User: The target is the bacterial mitomycin resistance protein.

Target sequence: MRKHQRYIQGVVVRLTDIPNVGKRVARDLEIIGIKDPEMLKGKDPLDLYERVCTETRVKQDACLLDVFMAVVDYVNGAPARPWWYYTPERKRSYQLLDET

Starting minibinder: SPREVTEERIRRVQEEMREAMARLIARHPENEEVRAMRRFAEDRIRDIEQASPRKRELTAENELSLIYLEEFLEALREAARRLQ

Structure prediction before any mutation:
């Protein structure tokens, strides 16, 4: 990372700078100990989803998993895509979450 | 009651989703974004129809579902404006 980028990054790179992440999703990530975008690299979206359900003691909407799939893809270098693009893949990969 | 208000809003948003989605499909049936939105809308409607056995535990889940439904409906409307 270039020296100039680290200096600016310390001021401007927040969870809410990630596409699909608003205040609510950022709070969910913070609840499970994710405080900045770099912490999302290599994470398993299902694990993130399950941890939020556990910590809040509320079964979250399956669309939150779609959000985490989009977010993890983005931080790993994929183009930004709206979270609803991920529903088919979520259903193929994580067949247990369709109770909404 | 808050629960009855949330359930009624979900029904209204679903109907608005159906209407907005139908208009987009009619005008842009081969558009990749419209096809992705259609897949989500169809899946979501099916999921809601299948959720009835869990209604008594769902006040918080209904509120969370409404957030995503309203966000998606907003996206449908924005796509309609953008694509005409």
């Amino acid at each position: 990372m270039r020296k100039h980028q680290r200096y600016i990054q310390g001021v401007v790179v927040r969870l809410t700078d990630i596409p699909n992440v608003g205040k609510r999703v950022a709070r969910d990530l913070e609840i499970i100990g994710i405080k900045d975008p770099e912490m999302l690299k290599g994470k398993d979206p299902l694990d993130l989803y399950e941890r939020v359900c556990t910590e809040t003691r509320v079964k979250q909407d399956a669309c939150l998993l779609d959000v985490f799939m989009a977010v993890v893809d983005y931080v790993n270098g994929a183009p930004a895509r709206p979270w609803w693009y991920y529903t088919p893949e979520r259903k193929r990969s994580y067949q247990l979450l369709d109770e909404t | 009651s808050p629960r009855e208000v949330t359930e009624e809003r979900i029904r209204r948003v679903q109907e608005e989703m159906r209407e907005a989605m139908a208009r987009l499909i009619a005008r842009h049936p081969e558009n990749e974004e419209v096809r992705a939105m259609r897949r989500f809308a169809e899946d979501r409607i099916r999921d809601i129809e299948q959720a009835s056995p869990r209604k008594r535990e769902l006040t918080a889940e209904n509120e969370l579902s409404l957030i995503y439904l309203e966000e998606f409906l907003e996206a449908l409307r924005e796509a309609a404006r953008r694509l005409q």

Nothing here comes from a binding experiment; structures and outcomes alike are computed predictions.

Does I48V make the binder–target association less stable?

Expert: No, predicted stability is about the same, so the starting design remains the baseline. Neither side chain at this position in the binder's second helix steadily contacts the target, so trimming a methyl group probably matters little. Elsewhere, binder R39 meets target P88.

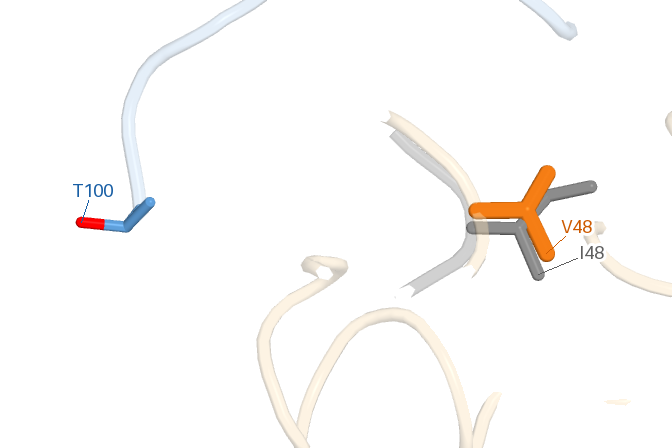
I48V near target T100, with the old side chain gray, the new one orange and target residues blue. In every panel, a dashed line is a polar contact in that particular model; the text follows the consensus of the predictions, so the two can differ.

User: Does F40M undermine what the baseline already does well?

Expert: Yes, severely, according to the prediction. Binder F40, in the second helix, nestles against target C63, W83, W84 and T87. With methionine, the binder cannot be placed reliably. This tryptophan-rich patch seems to need a rigid ring, which a flexible hydrophobic chain cannot mimic.

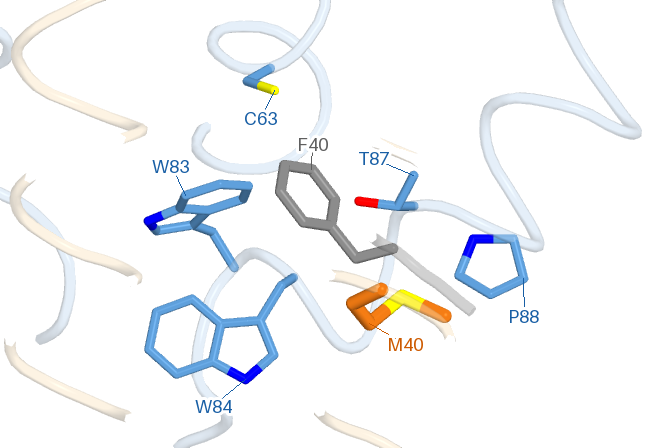
F40M with target C63, W83, W84, T87 and P88.

User: Quick check on D43E/I48F: gain, loss, or wash?

Expert: A predicted wash, so neither swap is kept. In the binder's second helix, D43 rests against target K91 and the longer E43 forms a salt bridge with it, while F48 still finds no steady partner. The bridge may be too exposed to water to add much.

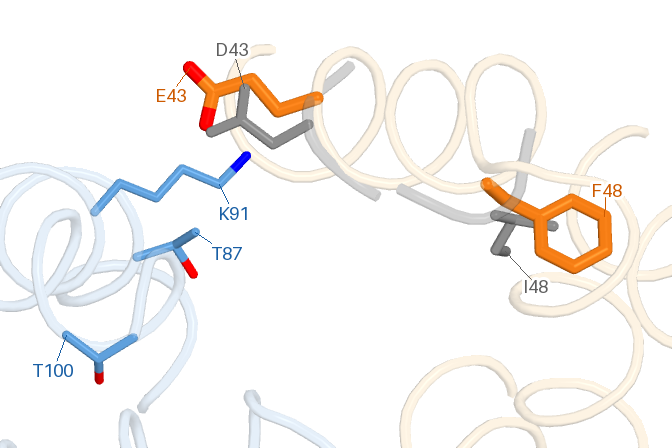
D43E/I48F with target T87, K91 and T100.

User: Does R44K/D47N/Y68R impair binding?

Expert: Yes, predicted binding is badly impaired. Binder K44 keeps arginine's salt bridge to target D61 and reaches target T100, but neutral N47 gives up the bridge to target K91. In the third helix, binder Y68 lies against target D61, C63, L64 and W83, whereas R68 retains only C63. Either loss could contribute.

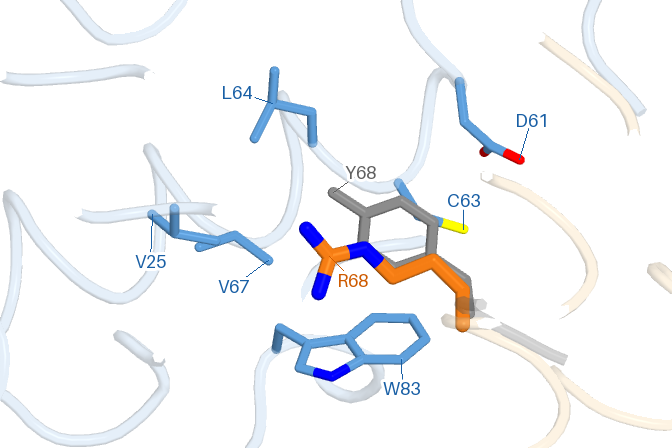
Y68R with target V25, D61, C63, L64, V67 and W83.

User: What does A36W/S65H/Y68I do to the strength of the complex?

Expert: It greatly weakens the modelled complex, and the binder docks differently. Its residue 36 moves from target Y85 to A80, R81 and P82; residue 65 hydrogen-bonds to target Y85 instead of D61; and residue 68 leaves its site for target W84 and P88. The new shapes apparently do not suit the original fit, though no single swap can be blamed.

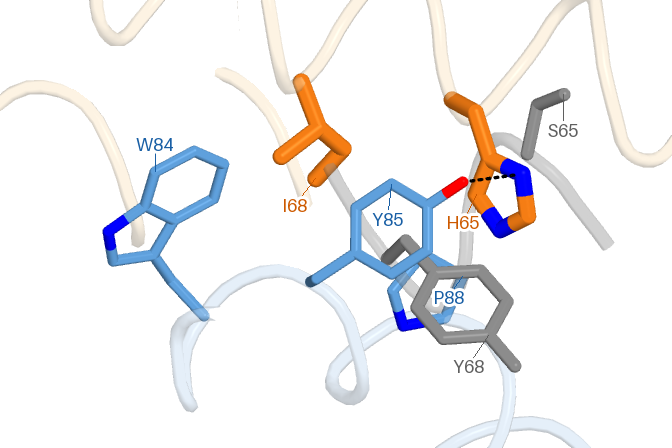
Y68I and S65H with target W84, Y85 and P88, the old binder laid onto the new pose.

User: Say whether Y68H hurts or helps binding.

Expert: It is predicted to hurt. Binder H68 still touches target C63, L64 and W83, and hydrogen-bonds to D61. Even with a new salt bridge from binder E63 to target R24, the design falls behind. The smaller, more polar ring probably fills this largely hydrophobic site less well than tyrosine.

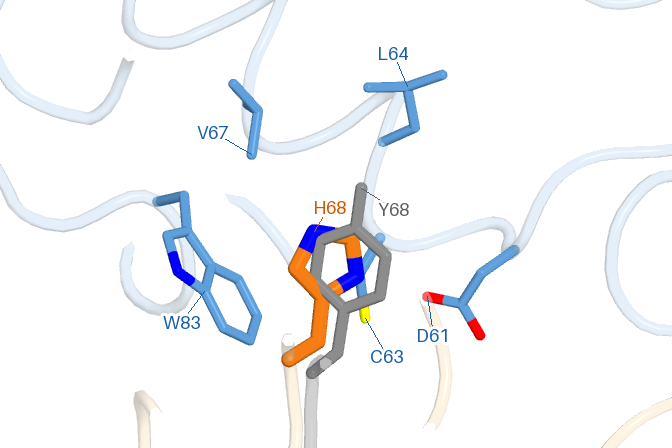
Y68H with target D61, C63, L64, V67 and W83.

User: Does R3A/A36R make the association less stable?

Expert: No, it is predicted to become more stable, and this design becomes the baseline. Binder position 3, in the first helix, has no steady contact before or after. Position 36, in the second, stays against target Y85. Arginine could cover more of that ring than alanine does, but the two swaps cannot be separated.

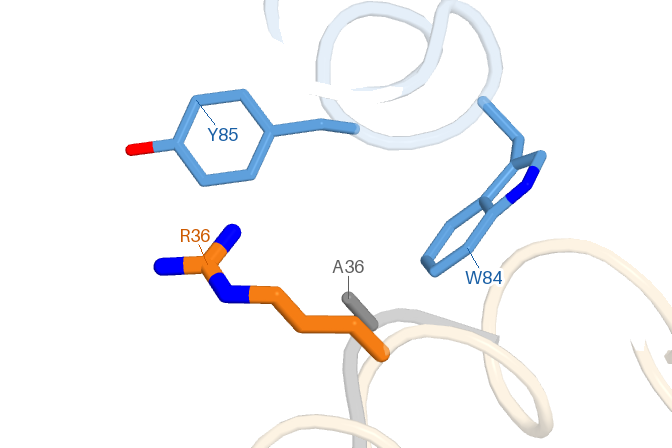
A36R with target W84 and Y85.

User: Does D43S/I48V/S52L undermine the baseline's strengths?

Expert: No, the prediction says it builds on them, and all three second-helix swaps carry forward. Binder position 43 only grazes target K91 either way, 48 remains out of contact, and L52 loses serine's contact with target T100. Binder R44 now also leans on target C63. These small shifts do not clearly explain the gain.

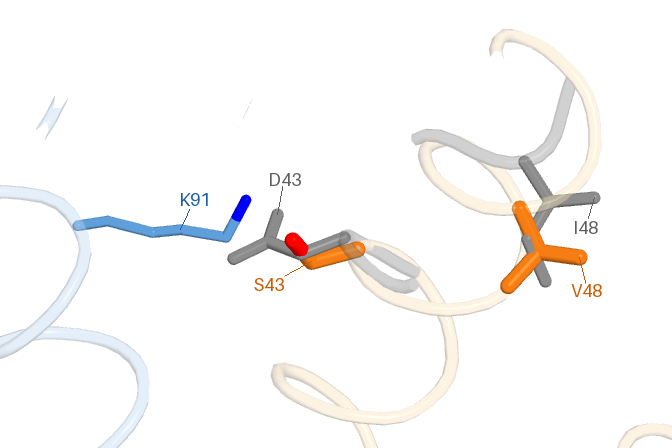
D43S and I48V with target K91.

User: F40L/R44K/D47E: gain, loss, or wash?

Expert: A large predicted loss, with no trustworthy placement of the binder. The swaps alter its ring beside target W83 and W84 and its salt bridges to target D61 and K91. Both charges are preserved, so the missing ring is a natural suspect given F40M, though the changed side-chain geometry could also matter.

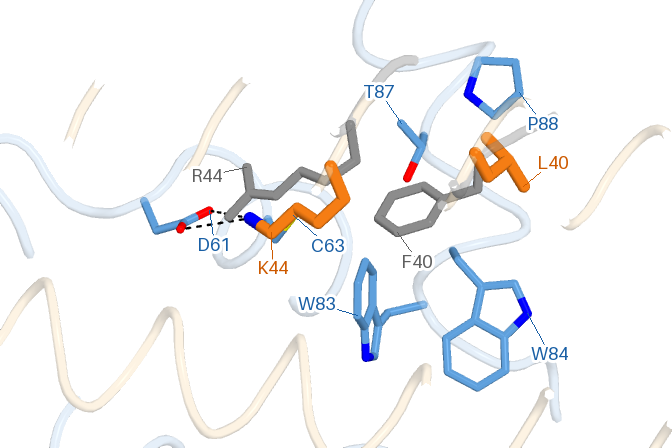
F40L and R44K with target D61, C63, W83, W84, T87 and P88.

User: Does A60E impair binding?

Expert: No, predicted binding is left intact, and the baseline stands. In the binder's third helix, A60 brushes target V58, and E60 rests against it more fully. Valine offers the carboxylate no polar partner, which may be why nothing is gained.

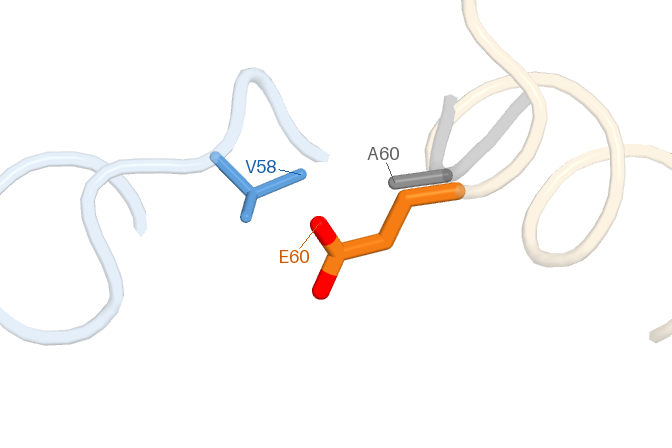
A60E with target V58.

User: What does S65I do to the complex?

Expert: It strengthens the modelled complex and gives a new baseline. Binder S65, in the third helix, hydrogen-bonds to target D61, while I65 instead sits against T100 at the target's tail. Hydrophobic contact there seems worth more than the hydrogen bond, even though binder D47 and K55 now approach like charges on target E99 and K59.

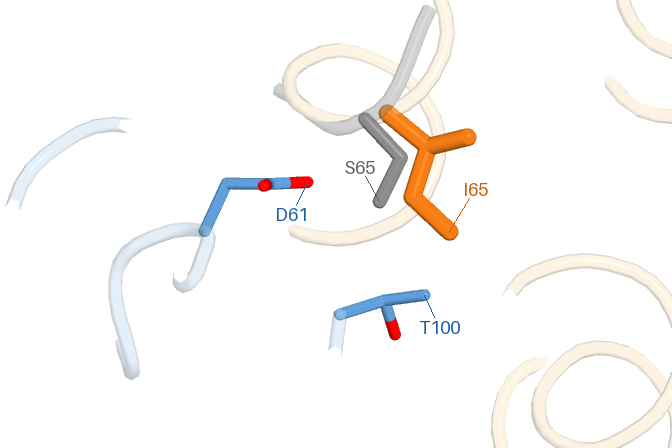
S65I with target D61 and T100.

User: Does E61F hurt or help?

Expert: It hurts predicted binding. Binder E61, in the third helix, skims target V58 and K59, and F61 merely skims K59 and Q60. Binder K55 also loses its hydrogen bonds to target T100. The ring apparently finds little to bury against this polar loop, and it removes a charge that may complement the lysine.

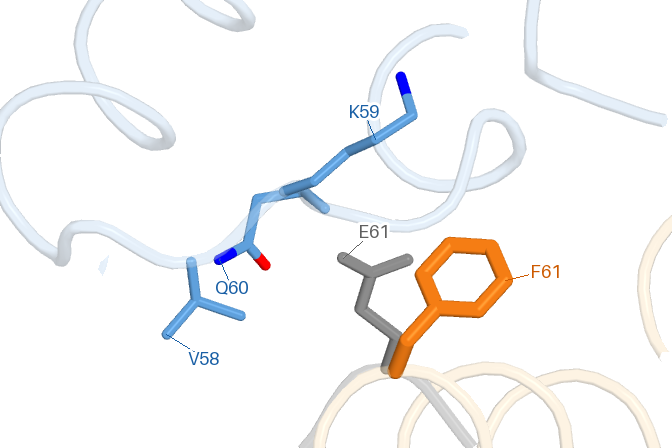
E61F with target V58, K59 and Q60.

User: Is the association less stable with R44Y/I67V?

Expert: Yes, much less stable in the prediction. Binder Y44 still touches target C63, but replaces the salt bridge to target D61 with a hydrogen bond. In the third helix, binder V67 keeps isoleucine's contact with target R24. The lost charge pairing is the likelier cause, though it is not isolated.

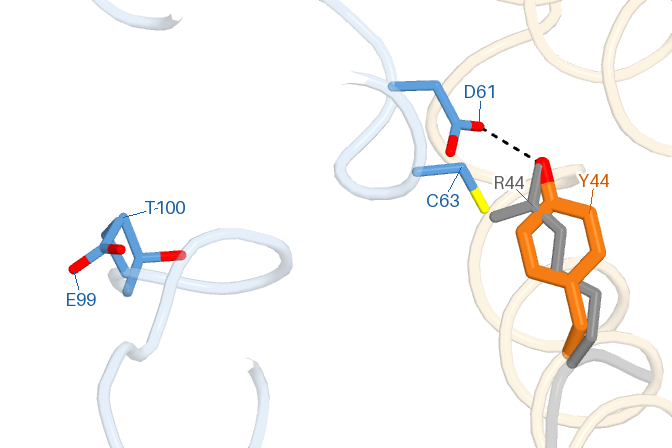
R44Y with target D61, C63, E99 and T100.

User: Does R36F/Y68M undermine the baseline?

Expert: Yes, it is predicted to. Binder F36 extends its contact from target Y85 to W84 and P88 as well. Binder M68 keeps target C63 and W83 and reaches V67, but loses D61 and L64, while binder F40 slips off C63. As Y68H also suggests, tyrosine's broad ring seems hard to replace.

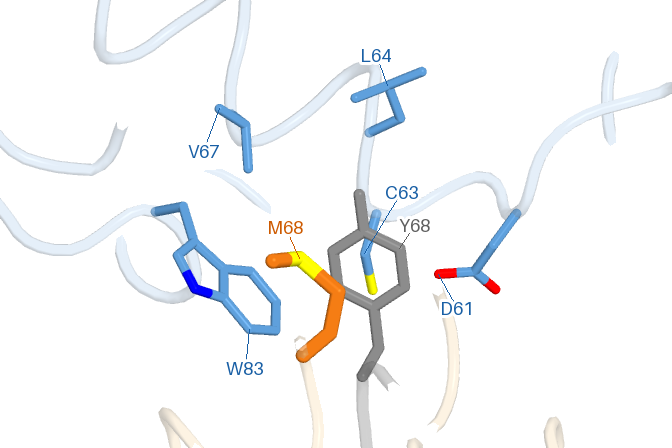
Y68M with target D61, C63, L64, V67 and W83.

User: Is R44Q/F72M/A75L a gain, a loss, or a wash?

Expert: A heavy predicted loss, leaving the binding position uncertain. Glutamine cannot form binder R44's salt bridge to target D61. Binder F72 and A75, in the third helix, both lie against target W84, so losing the ring or enlarging the alanine could also spoil the fit.

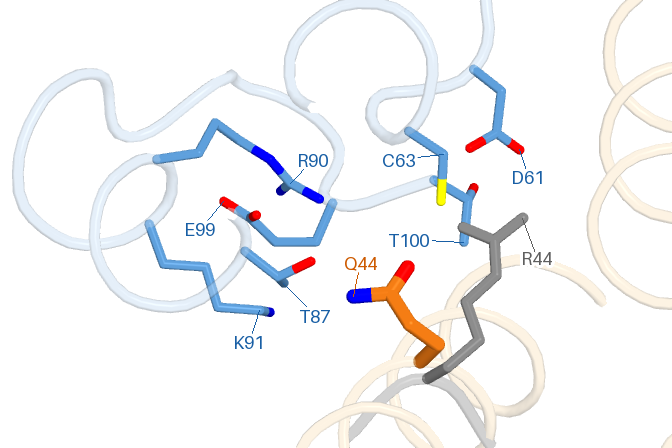
R44Q laid onto the earlier design's pose, with target D61, C63, K91 and neighboring residues.

User: Would R44Y/E61D impair binding?

Expert: Yes, predicted binding suffers greatly. Binder Y44 again offers target D61 a hydrogen bond in place of a salt bridge. The binder's own residue 61 stays at the fringe of target V58 and K59, and its A51 loses target T100. A similar drop with a different companion swap points toward R44Y.

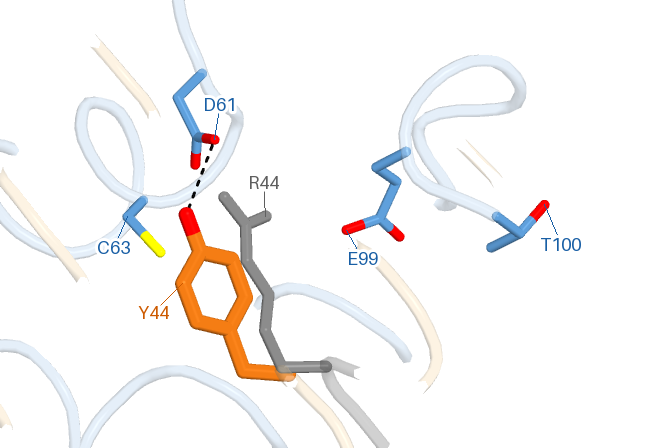
R44Y with target D61, C63, E99 and T100.

User: How does R44Y/I65L/A75L affect the strength of the complex?

Expert: It sharply weakens the modelled complex, and no dependable arrangement emerges. The binder loses the charge facing target D61, reshapes the side chain against target T100 and adds bulk beside target W84. Both designs containing A75L lack a clear placement, which hints at crowding, but both also lose R44.

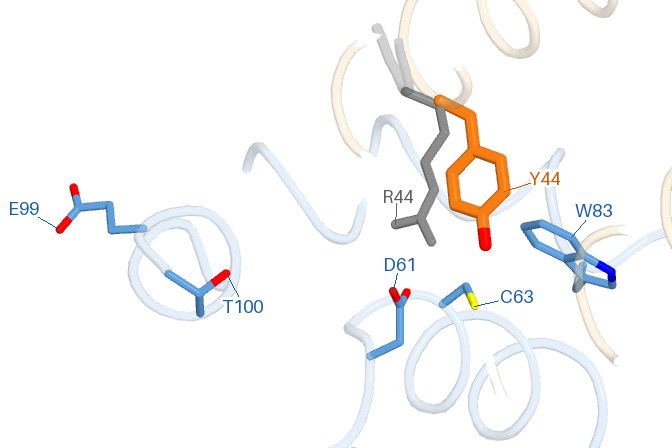
R44Y with target D61, C63, W83, E99 and T100.

User: Say whether R39H/L64M hurts or helps.

Expert: It is expected to hurt. Binder position 39, in the second helix, hardly reaches target P88 with either residue. In the third, binder L64 rests on target Q60, while M64 contacts target R24 instead, and binder E71 no longer presses against target W83. Branched leucine may hold this edge better, though R39H could share the cost.

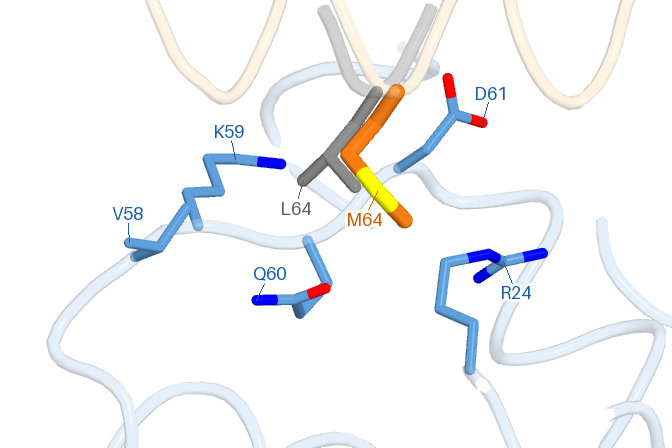
L64M with target R24, V58, K59, Q60 and D61.

User: Which design is best overall?

Expert: The one carrying R3A/A36R/D43S/I48V/S52L/S65I. It is predicted to bind far better than the starting design, with a confidently modelled interface.

Its sequence is: SPAEVTEERIRRVQEEMREAMARLIARHPENEEVRRMRRFAESRIRDVEQALPRKRELTAENELILIYLEEFLEALREAARRLQ

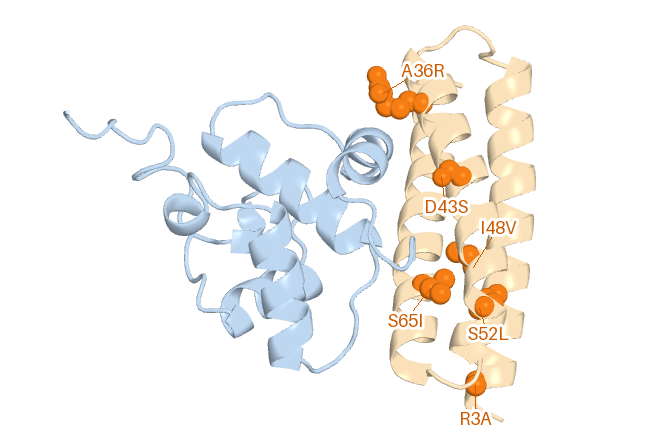
The whole final complex, with the target pale blue, the binder pale orange and side chains that differ from the start as orange spheres.

User: What does this target want from a binder?

Expert: The predictions favor large aromatic side chains against the patch around target C63, W83 and W84. Phenylalanine at binder position 40 and tyrosine at 68 have the clearest support, since each loses ground when replaced alone. Binder M37, F72 and a small A75 surround target W84, and binder E71 hydrogen-bonds to target W83, though none is tested individually.

Beside that core, they favor binder R44 paired with target D61 and binder D47 with target K91, on evidence from combined swaps. Hydrophobic isoleucine at binder position 65 suits the target's tail, where binder R54 and K55 also form salt bridges with target D98. Binder R36 against target Y85 and L64 against target Q60 appear worth keeping, while binder positions 48 and 60 tolerate the changes tried.

The predictions argue against replacing the rings at binder positions 40 and 68 with smaller or flexible side chains, removing the positive charge at 44, putting phenylalanine at 61 and, more tentatively, adding bulk at 75.